The target was citrate lyase acyl carrier protein from Bacillota: MELQDKAQAGTIESSDVRVTVEPADDRQIQVDSTVYAQFGEAIEATIEEVLDQLEVDGIKLYADDHGALDCTIRSRVQTAIFRSVKQSEGLPWGTKL

The starting binder was an antibody Fv: VH: QVQLQESGPGLVKPSETLSLTCTVSGFSDSYYEIHWVRQAPGKGLEWLGVILSSGITGYNTPFTSRLTISVDTSKNQFSLKLSSVTAADTAVYYCARHDFSSDLHWGQGTLVTVSS VL: EIVLTQSPDFQSVTPKEKVTITCRASQSVLFNLHWYQQKPDQSPKLLIKHASTLESGIPSRFSGSGSGTDFTLTINSLEAEDAATYYCQQMFTPPLTFGQGTKLEIK

In silico complex, binder last:
């Protein structure tokens, strides 16, 4: 997938993660987290896994985590990416963002 | 090898507090989530809530007023307390560990019967 | 909350046949859907993660497909040991929810 515009998903509220993505020439990932010292590597691994599954290489991604579950991190990254690629009607997976 | 074992009383009286412990062993990383799931006899699976190894918790909406999930990191023990129980709370209770590999490792479950 | 509806509730099947179980979500979960097998008096066992990824140690006769709201678990050539109840589960957003289950029995 190739990102087209800056996009965002999630919030800065407790137990959530705000994910901002934009097009880039390489893969750039930055994570700020209230639990970074304990979980930073795990959060980054989840993000990398989602990028690999979606075949995204040209991305600048910022995650502002406030104690999100792994599943929330994964879903926010996916949603932000789909918003950035501007998939409209007829999404291959039937997804509404 | 990650191993989980639920324990607690098999019988609880109505209006009392159901109290369970999940003992987790064999893990080597600092990130994990402990989920609690129950299954009434002959019924489907119901998610109760979660605690992160940091102590952050999340509860399923119907249980927010009655459920407390906690951790004692010195003993690698996770606790579930469900107050004001009724016969509807009779179920097999499972703890399950989730890590960044997206695997859920389930305990064997423990039956709790709510009866006079 | 996201409701998962499985179909069928029950199916009696002959060994070696292909079996298909469906799961429909009330809203999109993208590909954040998992499949479990549960035999009597046992805990659930993960079969498929993220809609289509086969869990390590699970026989290749199991496969998963779908995304968004419509998902399928397929057992390509049923074996007697596959008699069990099967559940789909979404891990897109809390509260995490399960389908009502599909019971497979051997004829």
């Amino acid at each position: 997938m190739e990102l087209q515009d800056k996009a965002q998903a999630g919030t800065i509220e407790s137990s959530d993660v705000r994910v901002t993505v934009e097009p880039a020439d390489d893969r750039q990932i930055q994570v700020d987290s209230t639990v970074y010292a304990q979980f930073g590597e795990a959060i980054e691994a989840t993000i990398e896994e989602v990028l690999d599954q979606l075949e995204v290489d040209g991305i600048k991604l910022y995650a502002d985590d406030h104690g999100a579950l792994d599943c929330t991190i994964r879903s926010r990254v996916q949603t932000a990416i789909f918003r950035s690629v501007k998939q409209s009607e007829g999404l291959p997976w039937g997804t509404k963002l | 090898q990650v191993q989980l074992q639920e324990s607690g009383p098999g019988l609880v009286k109505p209006s009392e507090t159901l109290s369970l412990t999940c003992t987790v062993s064999g893990f080597s990383d600092s990130y994990y989530e402990i989920h609690w799931v129950r299954q009434a006899p002959g019924k489907g699976l119901e998610w109760l809530g979660v605690i992160l190894s940091s102590g952050i918790t999340g509860y399923n909406t119907p249980f927010t007023s009655r459920l407390t999930i906690s951790v004692d990191t010195s003993k690698n023990q996770f606790s579930l307390k469900l107050s004001s129980v009724t016969a509807a709370d009779t179920a097999v209770y499972y703890c399950a560990r989730h890590d960044f590999s997206s695997d859920l490792h389930w305990g064997q479950g423990t039956l709790v019967t709510v009866s006079s | 909350e996201i409701v998962l509806t499985q179909s069928p509730d029950f199916q009696s099947v002959t060994p070696k046949e292909k079996v298909t179980i469906t799961c429909r979500a009330s809203q999109s979960v993208l590909f954040n859907l998992h499949w479990y097998q549960q035999k009597p008096d046992q805990s659930p066992k993960l079969l498929i993660k993220h809609a289509s990824t086969l869990e390590s140690g699970i026989p290749s006769r199991f496969s998963g497909s779908g995304s968004g709201t419509d998902f399928t678990l397929t057992i390509n050539s049923l074996e007697a040991e596959d008699a069990a109840t099967y559940y789909c589960q979404q891990m897109f957003t809390p509260p995490l929810t399960f389908g009502q289950g599909t019971k497979l029995e051997i004829k």

The site was largely helical. VH lay against the target's F39 and A42 and reached L69, D70 and R74, while VL covered C71, S75, Q78 and F82, along with L54 and T95. Binder residues are marked VH or VL here, and unmarked residues belong to the target. Numbering is sequential along each chain, with no antibody scheme applied. All structures and binding effects were computed, and none is an experimental finding.

## Design 1: VL L30F/F92S

VL L30 sat against Q78, F82 and T95, while VL F92 rested on S75 and hydrogen-bonded to it through the backbone. The binder was changed by VL L30F/F92S, and what followed for predicted binding was severe impairment.

The complex could not be modelled reliably, so there were no new contacts to read. Crowding at VL 30 or loss of the ring at VL 92 could have been responsible. The starting design remained the current lead.

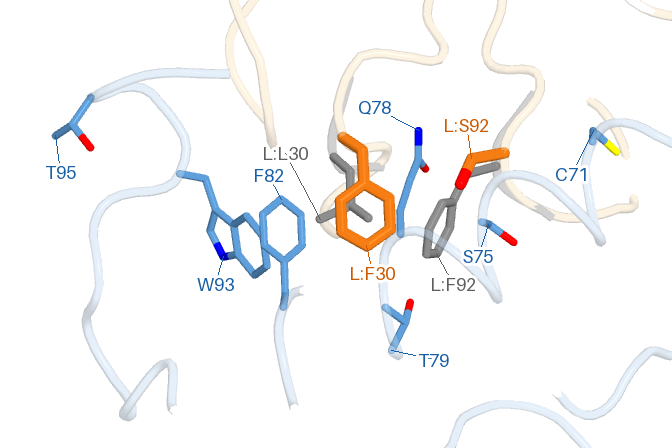
VL L30F/F92S near S75, Q78, F82 and T95, with old side chains in gray, new ones in orange and target residues in blue. Throughout, dashed lines are the polar contacts of just the one model drawn; the discussion ignores those that don't recur across predictions.

## Design 2: VH S54P

VH S54, in CDR-H2, touched F39. VH S54P rendered the binder far less potent in predicted binding.

No dependable binding arrangement emerged. Proline restricts the backbone and lacks an amide hydrogen, so it may have distorted the loop facing F39.

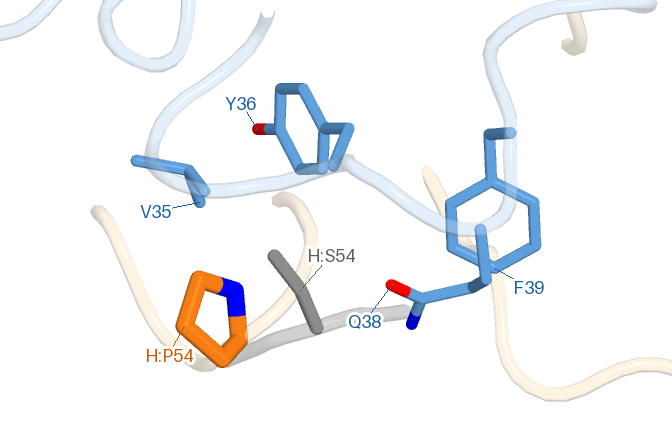
VH S54P beside the target's V35, Y36, Q38 and F39.

## Design 3: VH S54V

VH S54V replaced the same serine beside F39 with valine. This variant was a keeper, predicted to bind the target better, and it became the current lead.

The valine lay against both Q38 and F39, and nearby VH L52 gained contact with F39. A small, branched, nonpolar side chain probably covered this aromatic patch better than a hydroxyl did, without proline's backbone constraint.

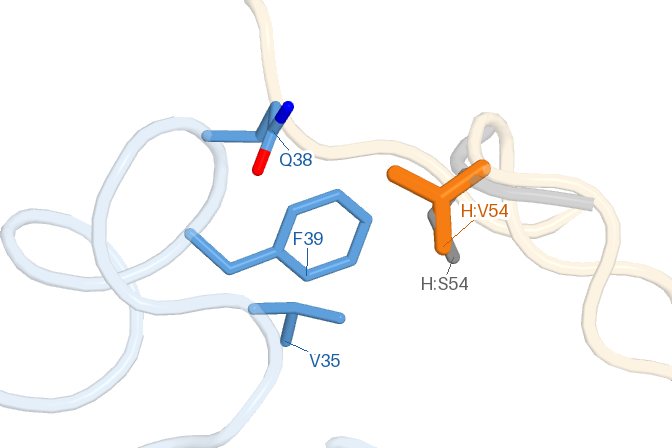
VH S54V beside the target's V35, Q38 and F39.

## Design 4: VH F100Y/S101R

In CDR-H3, VH F100 rested on A42 and its backbone hydrogen-bonded to R74, while VH S101 had no consistent partner. Following VH F100Y/S101R, the binder was predicted to bind more strongly, and both edits joined the current lead.

The tyrosine reached A45 as well as A42, though the bond to R74 was gone. The arginine made no lasting contact. Elsewhere, VL F31 met W93 and VL H50 met R74. Broader coverage of the helix may have helped, but neither edit was tested alone.

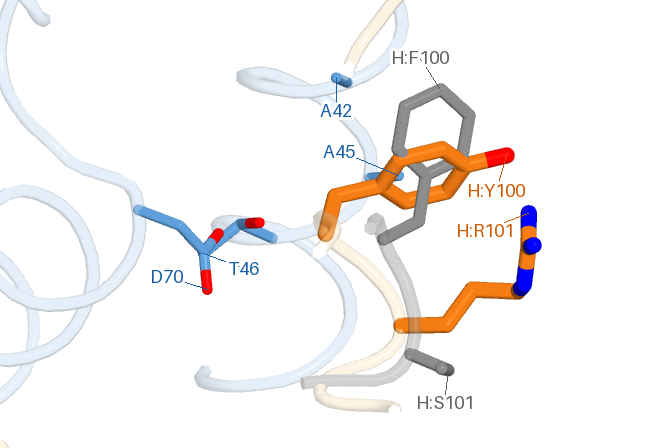
VH F100Y/S101R with the target's A42, A45, T46 and D70.

## Design 5: VH G58H/VL L96F

VH G58 had no regular target contact, and VL L96, in CDR-L3, only grazed C71. The binder was changed by VH G58H/VL L96F, and the predicted consequence was impaired binding.

Both new rings met L69, the phenylalanine also pressed on C71, and VH I56 reached G67. VH H98 lost its hydrogen bond to D70. Two larger side chains converging on L69 may have strained the fit, a reminder that added contact need not be favorable.

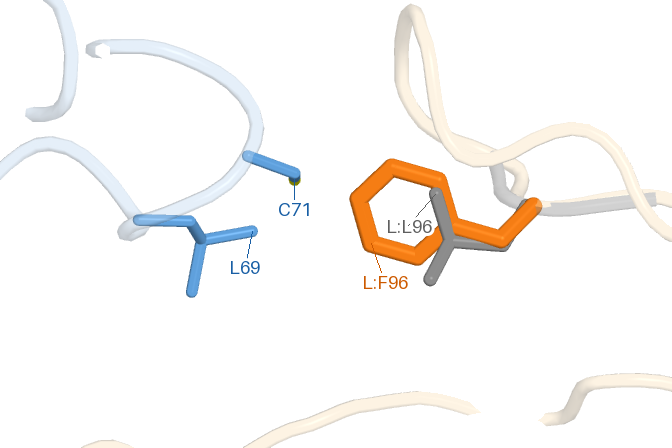
VL L96F beside the target's L69 and C71.

## Design 6: VH V54S/VL M91S

VH V54 covered Q38 and F39, and VL M91, in CDR-L3, lay against C71. VH V54S/VL M91S rendered the binder less potent in predicted binding.

The restored VH serine kept only F39, the VL serine scarcely reached C71, and VL H50 left R74. Design 3 had already favored valine over serine, so the reversion probably explained at least part of the decline. Shortening the methionine may have added to it.

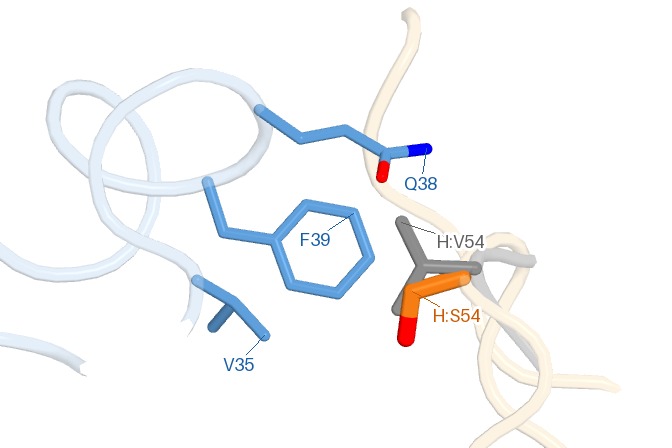
VH V54S beside the target's V35, Q38 and F39.

## Design 7: VH V54P/VL S28N/VL M91D

In the current lead, VH V54 touched Q38 and F39, VL S28 hydrogen-bonded to the backbone of K96, and VL M91 met C71. The VH V54P/VL S28N/VL M91D variant was one to drop, with far worse predicted binding.

The proline shifted to V35, while VH S53 picked up F39. The asparagine traded the K96 bond for contact with W93, and the aspartate stayed on C71. Proline had fared badly here before, and a carboxylate beside a largely nonpolar cysteine was probably costly too, but the effects could not be separated.

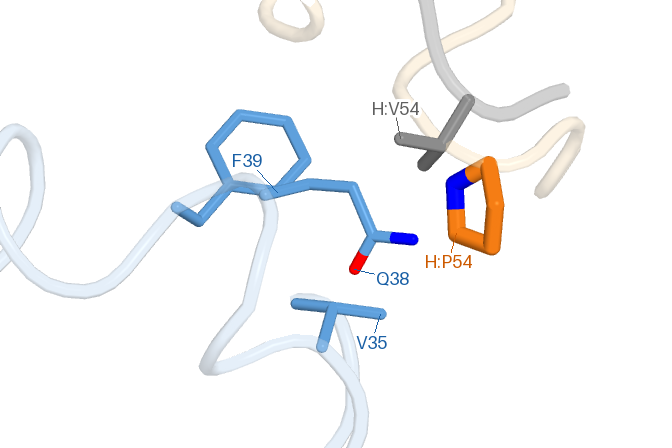
VH V54P beside the target's V35, Q38 and F39.

## Design 8: VH Y32I/G58H/S102H

VH Y32, VH G58 and VH S102, one in each heavy-chain CDR, all lacked a stable target contact. Following VH Y32I/G58H/S102H, the binder was expected to bind about as strongly as before, so the current lead stayed.

Of the new residues, only VH H58 engaged the target, at L69. VH I56 gained G67 and VL L30 gained W93, but VH E33 lost L69. These gains and losses may have offset one another.

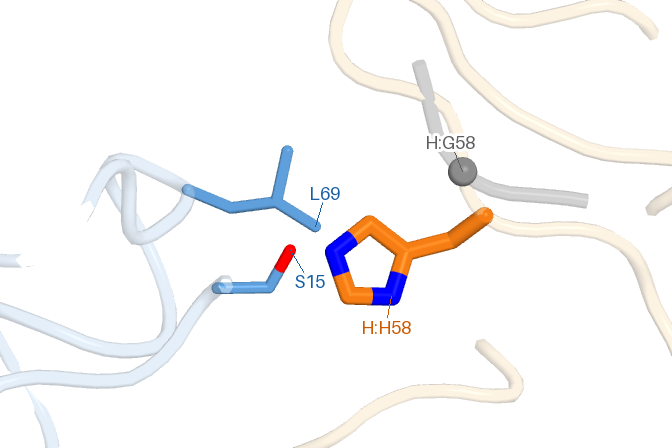
VH G58H near the target's S15 and L69.

## Design 9: VL L30S

VL L30, in CDR-L1, nestled among Q78, F82 and T95. The binder was changed by VL L30S alone, and what followed for predicted binding was impairment.

The serine hydrogen-bonded to Q78 but gave up the leucine's packing. VL F31 moved from F82 toward Q53 and Q78, VL P94 gained C71, VH E33 lost L69, and VL H50 lost R74. A new polar bond apparently could not replace nonpolar cover over F82.

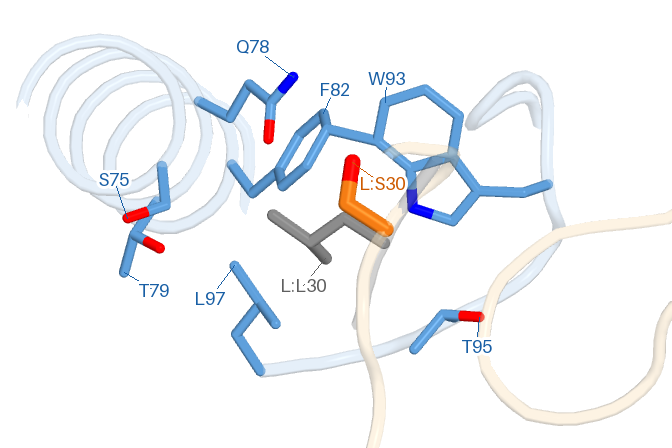
VL L30S among the target's Q78, F82, W93 and T95.

## Design 10: VH G58H/D99S/S102H

None of VH G58, VH D99 and VH S102 consistently touched the target. VH G58H/D99S/S102H rendered the binder more potent in predicted binding, and all three edits entered the current lead.

VH H58 lay against S15 and L69, VH S99 brushed D70, and VH H102 found no lasting partner. VH H98 lost its bond to D70, as in design 5, so that loss was evidently tolerable. Design 8 had carried both histidines without a gain, which pointed to adding VH D99S, retaining VH Y32, or both. Removing a negative charge near D70 may have relieved repulsion.

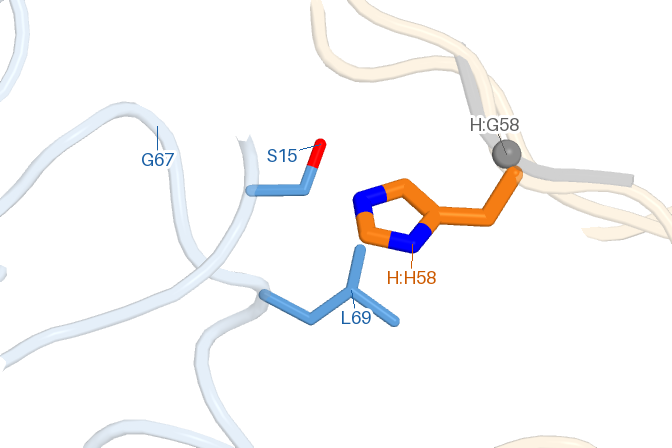
VH G58H with the target's S15, G67 and L69.

## Design 11: VL N32F

VL N32, in CDR-L1, hydrogen-bonded to Q78. The VL N32F variant was dropped, as it was predicted to bind far worse.

The ring pressed against R74, S75 and Q78 but could not make that bond, and VL H50 lost R74. New hydrogen bonds from VH H98 to D70 and from the VH Y100 backbone to R74 did not compensate, nor did VL P94 meeting L69. The position probably suited a compact polar side chain.

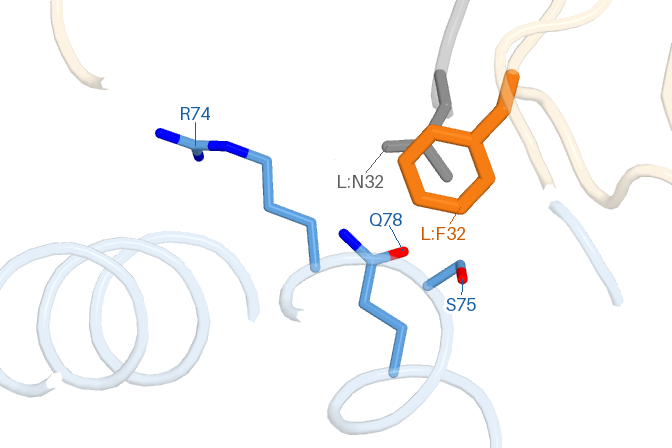
VL N32F beside the target's R74, S75 and Q78.

## Design 12: VH I56V/VL F31Y/VL N32G

VH I56 skimmed S15, V35 and G67, VL F31 lay on F82 and W93, and VL N32 bonded to Q78. Following VH I56V/VL F31Y/VL N32G, the binder was predicted to bind much more weakly.

The valine remained marginal, the tyrosine kept F82 but exchanged W93 for L54, and the glycine held no contact. VH H98 regained its bond to D70. Loss of the Q78 bond, shared with design 11, was a plausible cause, although the other edits could have contributed.

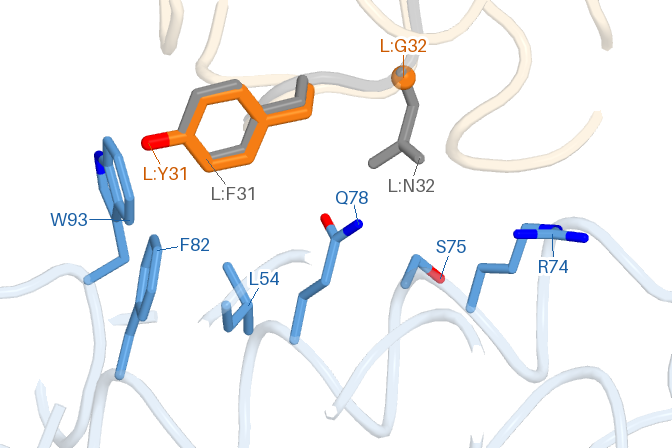
VL F31Y/N32G near the target's L54, Q78, F82 and W93.

## Design 13: VH V54T/VL L30G

VH V54 rested on Q38 and F39, and VL L30 on Q78 and F82. The binder was changed by VH V54T/VL L30G, and the computed result was a large impairment of binding.

The threonine touched V35 and F39, while the glycine only brushed W93, whose backbone gained a hydrogen bond from VL S67. Removing the leucine probably uncovered F82, echoing design 9. Threonine resembles valine in shape but is more polar, and its own effect was not isolated.

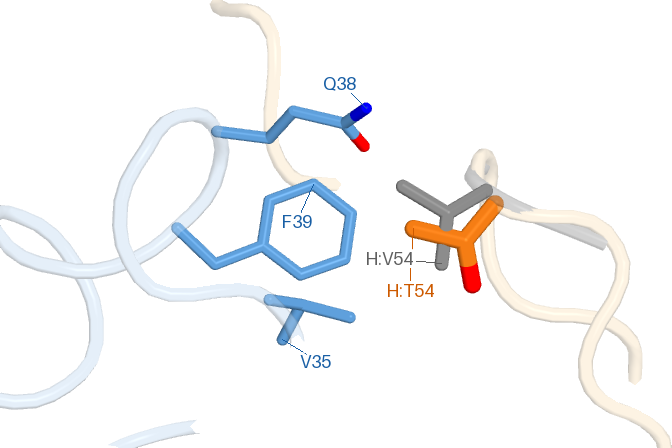
VH V54T beside the target's V35, Q38 and F39.

## Design 14: VL L30N/N32E

VL L30 covered Q78 and F82, close to the bond between VL N32 and Q78. VL L30N/N32E left the binder less potent in predicted binding.

Both new residues hydrogen-bonded to Q78. The asparagine also touched W93, and the glutamate formed a salt bridge with R74. Yet VL 30 no longer reached F82, and polar groups pay a price for shedding water. Losing the leucine may have outweighed the new bonds, leaving the glutamate's own value unknown.

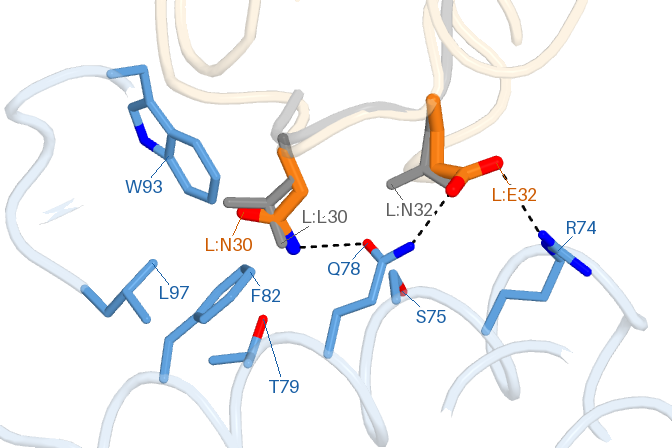
VL L30N/N32E among the target's R74, Q78, F82 and W93.

## Design 15: VL H50Q/L96H

VL H50, in CDR-L2, lay against R74, and VL L96 lightly touched C71. The VL H50Q/L96H variant was set aside, with worse predicted binding.

The glutamine hydrogen-bonded to Q78 instead of resting on R74, and the new histidine made fuller contact with C71. Losing a ring against the arginine, or placing a polar ring by the cysteine, could have explained the decline.

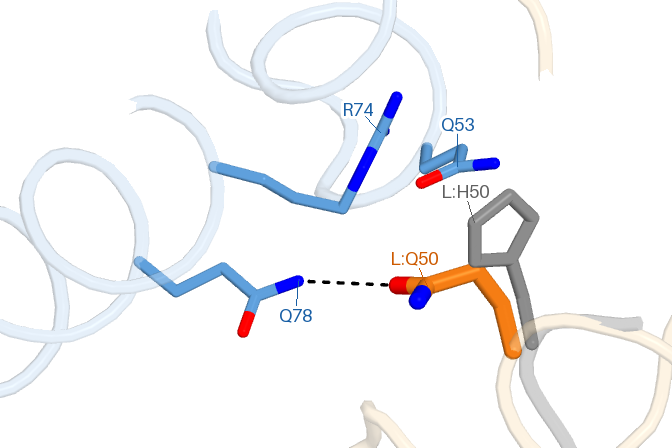
VL H50Q near the target's Q53, R74 and Q78.

## What the predictions favored

Design 10 was the best overall, predicted to bind far better than the start, with a confidently modelled interface. It carried VH S54V/G58H/D99S/F100Y/S101R/S102H and an unchanged VL.

Its sequence was: VH: QVQLQESGPGLVKPSETLSLTCTVSGFSDSYYEIHWVRQAPGKGLEWLGVILSVGITHYNTPFTSRLTISVDTSKNQFSLKLSSVTAADTAVYYCARHSYRHDLHWGQGTLVTVSS VL: EIVLTQSPDFQSVTPKEKVTITCRASQSVLFNLHWYQQKPDQSPKLLIKHASTLESGIPSRFSGSGSGTDFTLTINSLEAEDAATYYCQQMFTPPLTFGQGTKLEIK

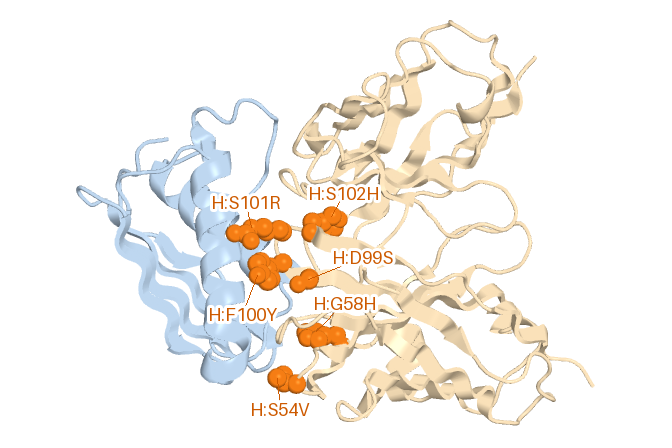
The final complex, with the target in pale blue, the binder in pale orange and side chains that differ from the start as orange spheres.

On the VH side, the predictions favored nonpolar cover over F39 and L69. The clearest preference was a small, branched hydrophobe at VH 54, beside VH L52 and VH V50. VH Y31 and VH E33 bonded to the backbone of D70, although neither was varied. Rings at VH 58, facing S15 and L69, and at VH 100, facing A42 and A45, were favored only as parts of combined edits, as was a neutral residue at VH 99 near D70.

On the VL side, they favored keeping leucine at VL 30 over F82 and a compact hydrogen-bonding partner for Q78 at VL 32. With less certainty, they supported aromatic rings at VL 31, VL 50 and VL 92, and flexible nonpolar side chains near C71 at VL 91 and VL 96. They argued against proline at VH 54, small or polar residues at VL 30 and a bulky ring at VL 32, and against giving up hydrophobic packing merely to gain a hydrogen bond.